# Fitting a minibinder to the surface of RidA

A phenylalanine sits on a loop near the N-terminus of the enamine deaminase RidA from Burkholderiales. Its aromatic ring marks one end of the site considered here, which continues across an alanine-rich helix toward a group of charged residues. The binder is a small helical protein of 65 residues.

Target sequence: MQIADFPLPFSRAPYSRVMFDEDWVFVSGTIGMDYTARKLAPTVQEQTRLMLANIASYLAAADARLEHIVNYTLIIDNAEHVGAVIDTLADELPCKPTGTAMIAGIAYPGAHVEMQVIARKPAVRS

Starting binder sequence: SDLDVKGMTPEDKKEYLEKALEATDKGIKKAKKKAKEEGWSQEKLFAIVQALAMRILKIRRKLKQ

Backbone model:
């Protein structure tokens, strides 16, 4: 498998941002971080949208798109945020993958949502 | 330039937004190619692709409205 070389939040991070081969893409847990401003989006809905945009950017490095996601693990920091996250994903995620959603603490302070995805690449190469 | 669909019929709106979606997807491919050719930093490429991905999400919201 190949690794797409992206900045990691830690100098000795024990994980890869993206791993992929000809068929499959694996994206580590991603949050609603504004890469340019280096800060989280201010609301749960905005964090969810920006999280999706960040995942789309990571998938693009492996020639994949959001509609190619087949599985996700979704972490929401608090039950009060579930509605906003689920509604945003229902409106903006262009596929209906299998997945798990859970309430748990998120390692990055202030993050309300984090998602790990697996995507299957199309047969056609870029 | 801001995905303005004011005054469009539903059919024209759908066609316009679908073409905008396709163009934005192609823009991501062009950005990746240009980054290799011009030696862009990874930070620059990521920021450009993130902005294009945000635009894709906006287009999809408008298609549902």
């Amino acid at each position: 498998m190949q690794i797409a070389d992206f900045p990691l939040p830690f100098s000795r991070a024990p994980y890869s941002r993206v791993m992929f081969d000809e068929d499959w893409v694996f994206v580590s847990g991603t949050i609603g971080m504004d890469y340019t401003a280096r800060k989280l989006a201010p609301t749960v809905q905005e964090q969810t949208r920006l999280m999706l945009a960040n995942i789309a950017s990571y998938l693009a490095a492996a020639d994949a798109r959001l509609e190619h996601i087949v599985n996700y693990t979704l972490i929401i920091d608090n039950a009060e945020h579930v509605g906003a996250v689920i509604d945003t994903l229902a409106d903006e995620l262009p596929c209906k993958p299998t997945g798990t959603a859970m309430i748990a603490g998120i390692a990055y302070p202030g993050a309300h949502v984090e998602m790990q995805v697996i995507a299957r690449k199309p047969a056609v190469r870029s | 330039s801001d995905l303005d669909v004011k005054g469009m019929t539903p059919e024209d709106k759908k066609e316009y937004l679908e073409k905008a979606l396709e163009a934005t997807d192609k823009g991501i491919k062009k950005a990746k190619k240009k980054a290799k050719e011009e030696g862009w930093s990874q930070e620059k490429l990521f920021a450009i692709v993130q902005a294009l991905a945000m635009r894709i999400l906006k287009i999809r919201r408008k298609l549902k409205q």

All structures and outcomes below are predictions, and none has been checked by experiment.

At the start, the binder's second helix runs from the target's F6, across its A53 and S57, to its D91 and E92. The binder's first helix meets the target's A60, D63 and R65. Each design makes replacements in the baseline, meaning the best binder so far, and is carried forward only if it ranks better.

## Design 1: M54R

The binder's M54, on the second helix, rests against the target's L50 and A53. With arginine in its place, the design ranks worse.

No reliable bound structure emerges, so there are no new contacts to inspect. Leucine and alanine side chains offer nothing to pair with a charge, which may make flexible, nonpolar methionine the better match.

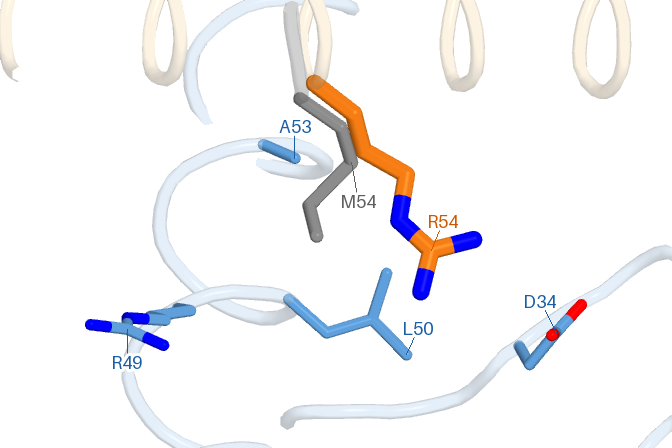
M54R beside the target's D34, R49, L50 and A53, with the old side chain gray, the new one orange and target residues blue. The close-ups each come from a single predicted structure, whose polar contacts are dashed; some don't hold up in repeat predictions, and the text doesn't count them.

## Design 2: R61L

Farther along that helix, the binder's R61 forms a salt bridge with the target's E92 but also lies against its similarly charged R49. Leucine takes its place, and the modelled interaction gets weaker.

The binder's placement becomes uncertain. Leucine cannot form the salt bridge, and that loss probably outweighs any relief of repulsion.

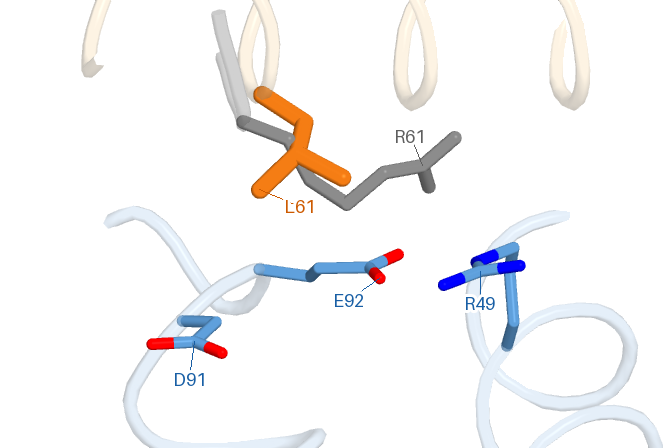
R61L near the target's R49, D91 and E92.

## Design 3: D25I and R61L

Here R61L is combined with isoleucine at D25, a first-helix residue that pairs with the target's R65. The design ranks far worse than the baseline.

Again the prediction settles on no dependable arrangement. The drop exceeds that of R61L alone, suggesting that removing the aspartate's salt bridge adds a cost of its own.

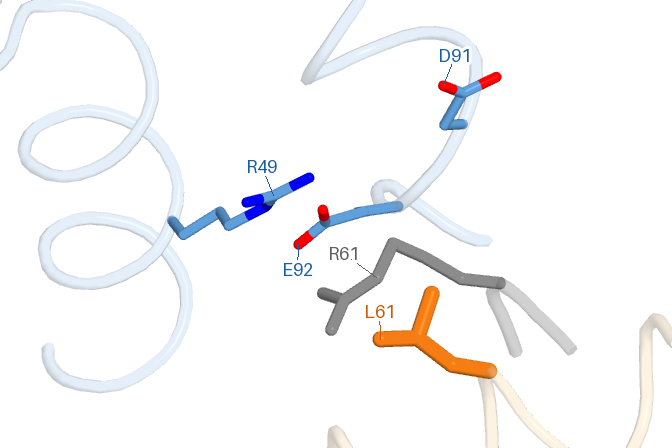
R61L with the target's R49, D91 and E92.

## Design 4: E43F

The binder's E43, early in the second helix, makes no lasting contact with the target. Replacing it with phenylalanine gives a weaker modelled interaction.

The binding mode is unresolved, and the old contacts offer no explanation. A seemingly idle position is not necessarily free to change.

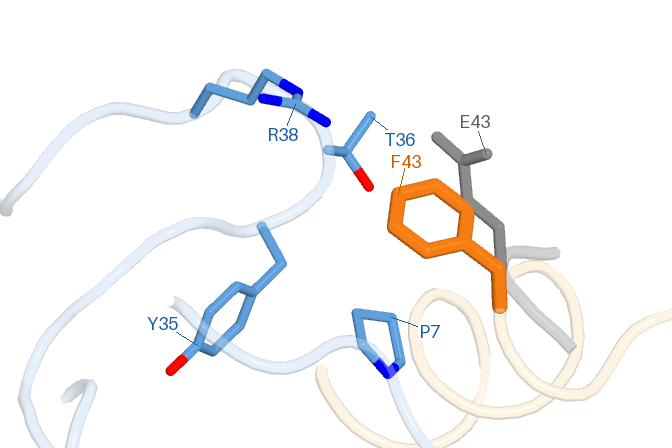
E43F near the target's P7, Y35, T36 and R38.

## Design 5: L21Q and V49Y

On the binder's first helix, L21 has no regular partner, while V49 on the second touches the target's S57. They become glutamine and tyrosine, respectively. The modelled interaction gets stronger, and both replacements enter the baseline.

The binder's Q21 now lies against the target's R65, and Y49 spreads over the target's F6, S57, A60 and A61. The binder's I28 also reaches the target's A60, although its Q50 and M54 lose touch with the target's L50. A broad ring plausibly covers these small helix residues better than valine, and glutamine suits a charged neighbor. Because they arrive together, neither replacement can claim the gain alone.

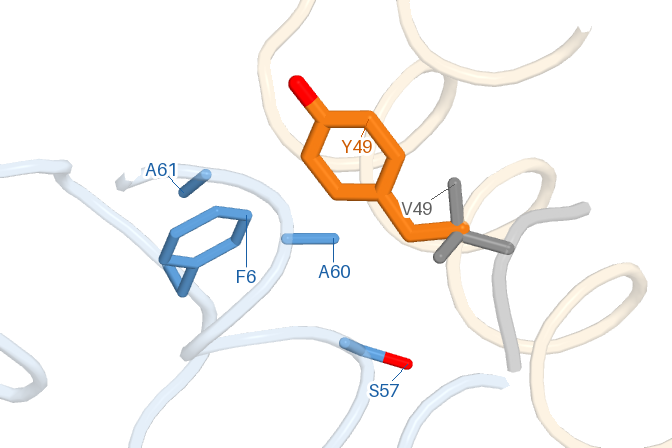
V49Y among the target's F6, S57, A60 and A61.

## Design 6: M54Y and L57K

In this baseline, the binder's M54 only grazes the target's A53, while its L57 sits against the target's L52, A53 and L66. Tyrosine goes in at 54 and lysine at 57. The result ranks far worse.

The complex cannot be modelled with confidence. Lysine may put a charge into a nonpolar patch, and tyrosine may be too bulky, but their effects cannot be separated.

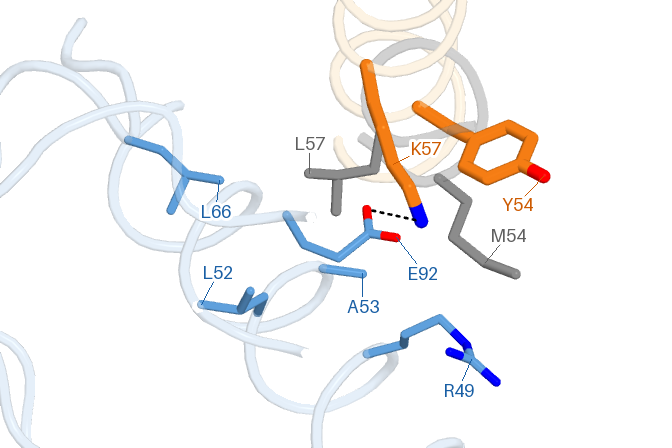
M54Y and L57K beside the target's R49, L52, A53, L66 and E92.

## Design 7: R60K

Near the end of the second helix, the binder's R60 leans on the target's P94. Lysine keeps the positive charge in a slimmer side chain. The modelled interaction gets weaker.

K60 forms a salt bridge with the target's E67, and the binder's K64 gains a hydrogen bond to the backbone of the target's D91, but the proline contact disappears. Arginine's flat end may cover that ring in a way the new polar contacts do not make up for.

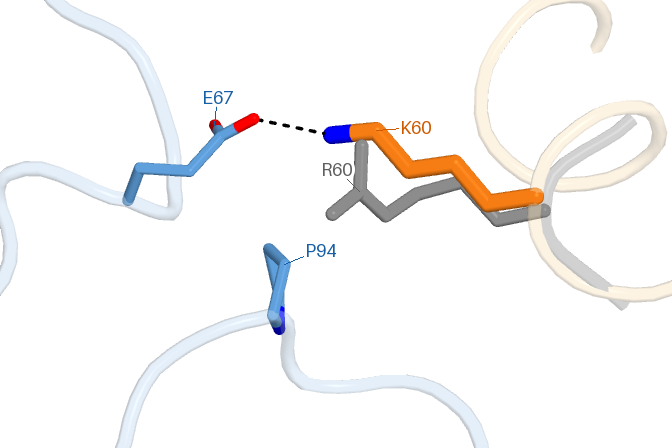
R60K with the target's E67 and P94.

## Design 8: K32W and F46L

The binder's K32, on the first helix, pairs with the target's D63, hydrogen-bonds to the backbone of its A60 and touches its A61. The binder's F46 nestles among the target's F6, Y35, S57 and Y58. With tryptophan at 32 and leucine at 46, the design ranks far worse.

No trustworthy bound position is found. Tryptophan cannot supply lysine's charge, and leucine covers less surface than phenylalanine, so either could contribute.

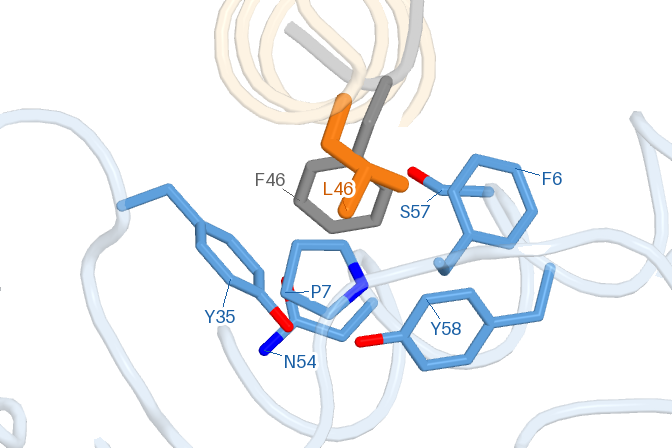
F46L among the target's F6, P7, Y35, N54, S57 and Y58.

## Design 9: F46Q

This time the binder's F46 changes alone, exchanging the ring that meets the target's F6, Y35, S57 and Y58 for a polar amide. The design ranks better, and F46Q joins the baseline.

Q46 touches the target's F6, P7 and Y58 and hydrogen-bonds to its N54 and S57, while the binder's Q50 gives up its own bonds to those residues. The binder's Q42 and L45 also settle against the target's F6. Although aromatic residues line this pocket, it holds polar groups too, and glutamine probably succeeds by satisfying them while still fitting against the rings.

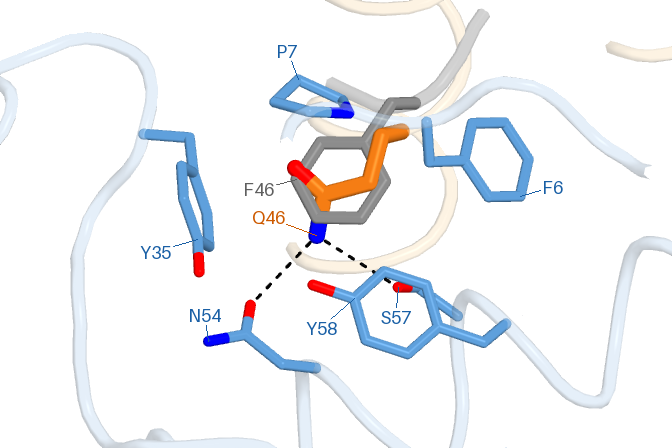
F46Q with the target's F6, P7, Y35, N54, S57 and Y58.

## Design 10: L57M

The binder's L57 now contacts the target's L52, A53, L66 and E92. Methionine replaces it, and the modelled interaction gets stronger. This design becomes the baseline.

M57 keeps the nonpolar partners and trades the target's E92 for its R49, which the binder's M54 now reaches as well. An unbranched, flexible chain likely adapts better to this patch, lying along the arginine's hydrocarbon stem without introducing a charge.

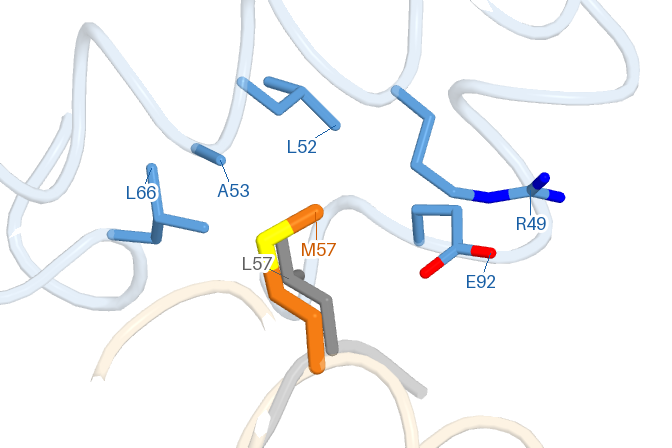
L57M against the target's R49, L52, A53, L66 and E92.

## Design 11: Q21F

The binder's Q21 rests on the target's R65. Phenylalanine, whose ring can stack with arginine, is substituted for it. The design ranks worse.

F21 still meets R65, but the binder's K32 loses its hydrogen bond to the backbone of the target's A60, and its R61 parts from the target's R49. The ring may shift the binder's seating without finding a new partner.

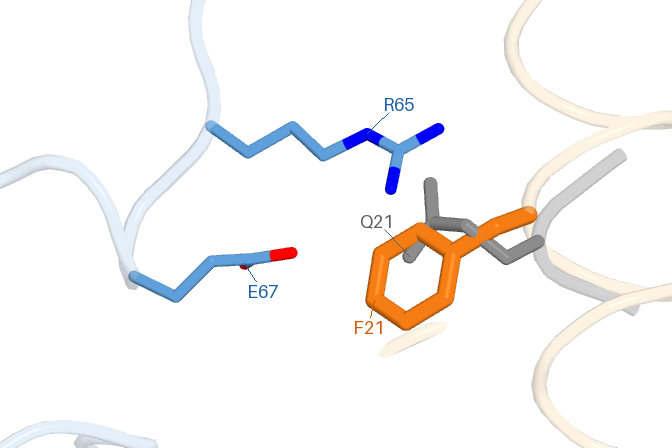
Q21F near the target's R65 and E67.

## Design 12: D25W

Tryptophan replaces the binder's D25, the salt-bridge partner of the target's R65. A weaker modelled interaction follows.

W25 lies across the target's D63 and R65, but the charge pair is gone. The binder's Q21 also leaves R65, and its K32 again loses the backbone bond to the target's A60. On this charged loop, extra surface seems a poor exchange for a well-placed carboxylate.

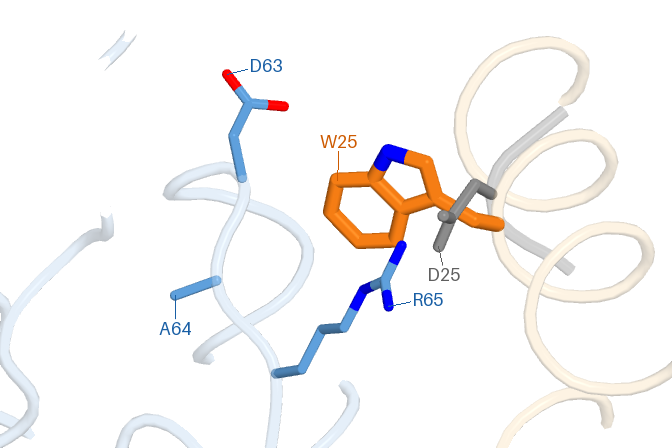
D25W beside the target's D63, A64 and R65.

## Design 13: A47K

The binder's A47, on the second helix, just brushes the target's T36. With lysine there, the ranking is essentially unchanged, so the baseline keeps alanine.

K47 reaches the target's D34 and forms a salt bridge. At the rim of an interface, such a pair may only repay the cost of shedding water and restraining a long side chain.

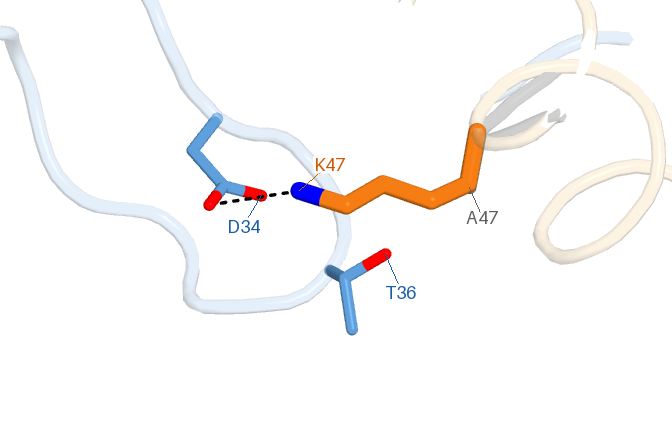
A47K near the target's D34 and T36.

## Design 14: D25E

Glutamate lengthens the binder's D25 by one carbon while preserving the charge that attracts the target's R65. The design ranks worse.

The salt bridge survives, but the binder's K32 loses its bond to the backbone of the target's A60, and its M57 leaves the target's L66. Together with the other replacements at 25, this suggests that both charge and reach matter, with aspartate setting the more suitable spacing.

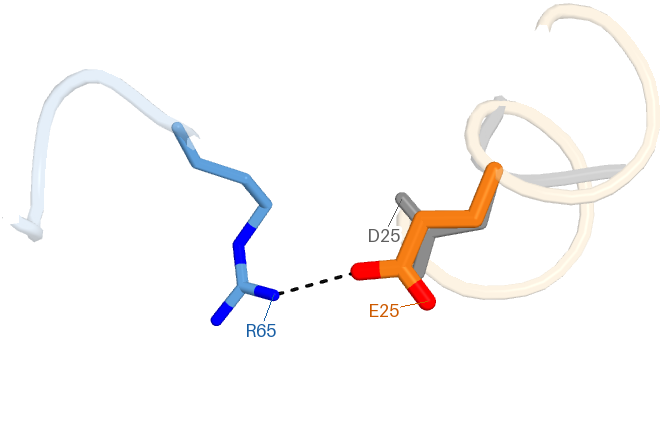
D25E facing the target's R65.

## Design 15: Y49I and K64R

The binder's Y49 covers the target's F6, S57 and A60, and its K64 hydrogen-bonds to the backbone of the target's D91. They become isoleucine and arginine, respectively. The modelled interaction gets much weaker.

R64 makes a salt bridge with D91. I49 keeps S57 and A60 but falls short of F6, and the binder's L45 loses that ring too. Poorer coverage of the target's F6 is a plausible cause, though a cost from K64R cannot be excluded.

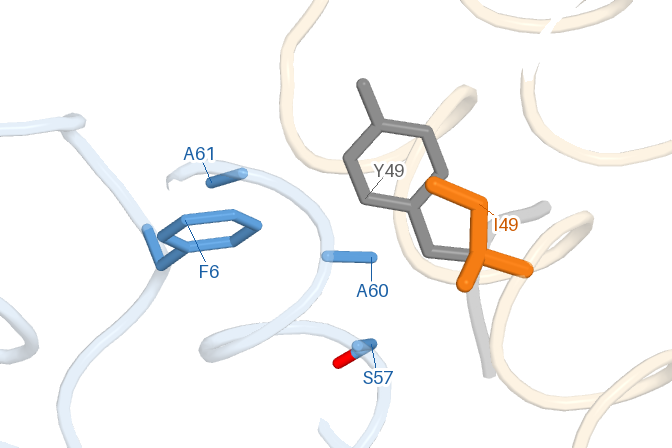
Y49I with the target's F6, S57, A60 and A61.

## Design 16: K32E and R61K

The binder's K32 now bonds to the backbone of the target's A60 and A61 and pairs with its D63, while the binder's R61 contacts the target's R49 and E92. Glutamate at 32 and lysine at 61 produce a design that ranks far worse.

K61 retains the salt bridge to E92, though it no longer rests against R49. E32 finds no stable partner, and the binder's I28, Q42 and L45 lose contacts. The charge reversal is the likelier culprit, since a carboxylate cannot donate hydrogen bonds to backbone carbonyls, but it is not tested alone.

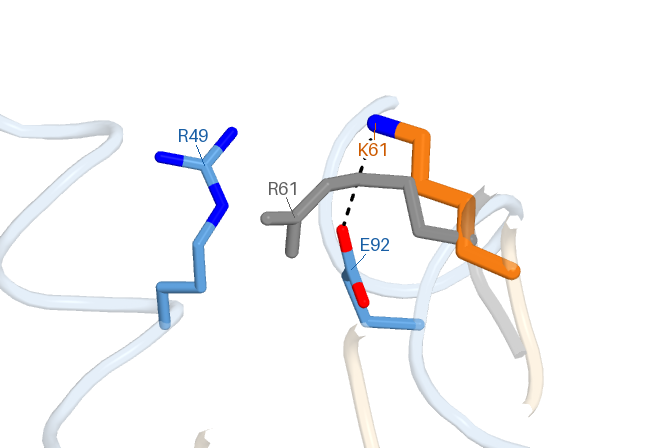
R61K beside the target's R49 and E92.

## Design 17: K32E and Q46E

K32E, at the position facing the target's A60, A61 and D63, is now combined with glutamate at the binder's Q46, which hydrogen-bonds to the target's N54 and S57. The modelled interaction becomes much weaker.

E32 sits close to the like charge of D63. E46 still touches the target's F6 and P7 but loses Y58 and the hydrogen bonds. Repulsion at 32 and the loss of a neutral amide at 46 may both contribute.

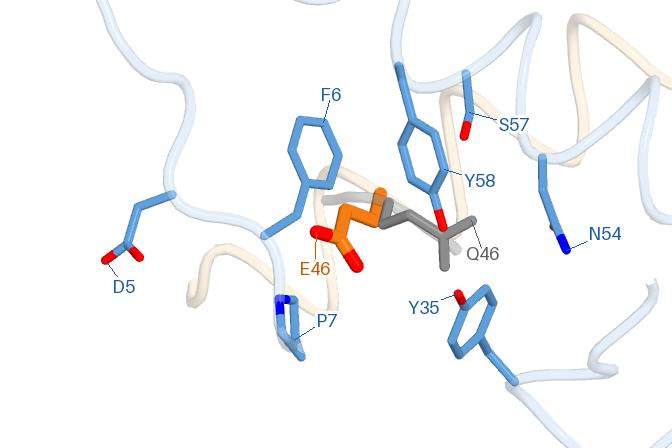
Q46E among the target's D5, F6, P7, Y35, N54, S57 and Y58.

## Design 18: Q46Y and Q50I

The binder's Q46 occupies the pocket formed by the target's F6, P7, N54, S57 and Y58, while Q50, one turn along, rests on the target's L50 and A53. With tyrosine at 46 and isoleucine at 50, the design ranks worse.

Y46 touches only F6, and the binder's Q42 and L45 lose that ring. I50 meets the target's A53, N54 and S57 without hydrogen-bonding. This fits a preference for an amide at 46, although Q50I may share responsibility.

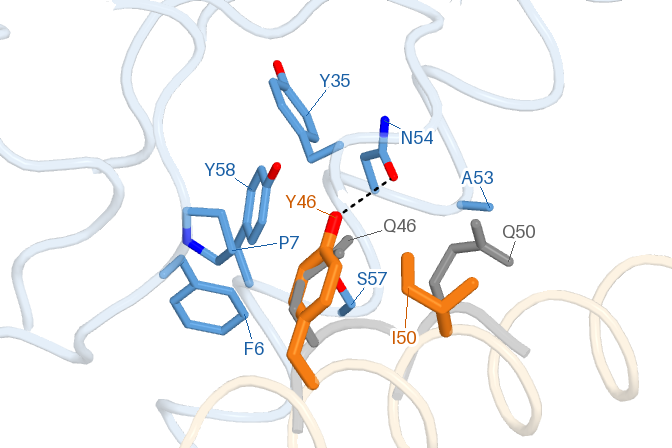
Q46Y and Q50I with the target's F6, P7, Y35, A53, N54, S57 and Y58.

## What the target favors

The best binder is design 10, which carries L21Q, F46Q, V49Y and L57M and ranks far better than the start, with a confidently predicted interface.

Final binder sequence: SDLDVKGMTPEDKKEYLEKAQEATDKGIKKAKKKAKEEGWSQEKLQAIYQALAMRIMKIRRKLKQ

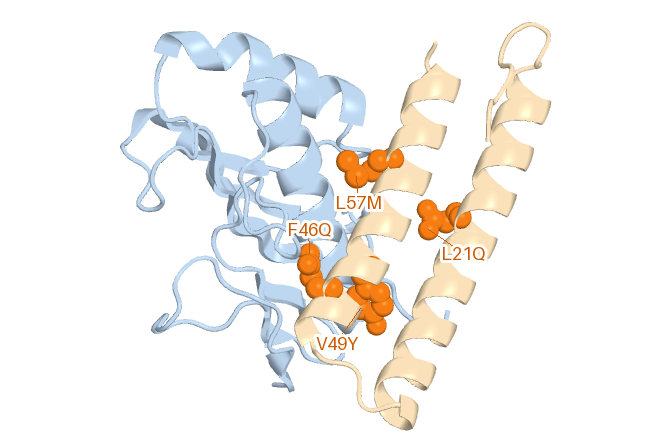
The final complex, with the target pale blue, the binder pale orange and side chains that differ from the start shown as orange spheres.

Around the target's F6, the predictions favor glutamine at binder position 46, where it can hydrogen-bond to the target's N54 and S57. A broad ring at binder position 49 also appears useful, though it is never tested in isolation. Over the target's L50, L52, A53 and L66, they favor flexible, nonpolar methionines at binder positions 54 and 57.

Toward the edges, the predictions favor specific polar side chains. Binder position 25 prefers a short aspartate facing the target's R65, with glutamine nearby at 21. The binder's K32 appears well matched to the target's D63 and neighboring backbone, and its R60 and R61 suit the target's P94 and E92, respectively.

The modelled results argue against putting charges into the central nonpolar patch, reversing the charge at binder position 32, or placing aromatic rings at binder positions 21, 25 and 43. They also discourage adding a salt bridge for its own sake: the favored side chains suit their own partners while leaving the neighboring contacts largely in place.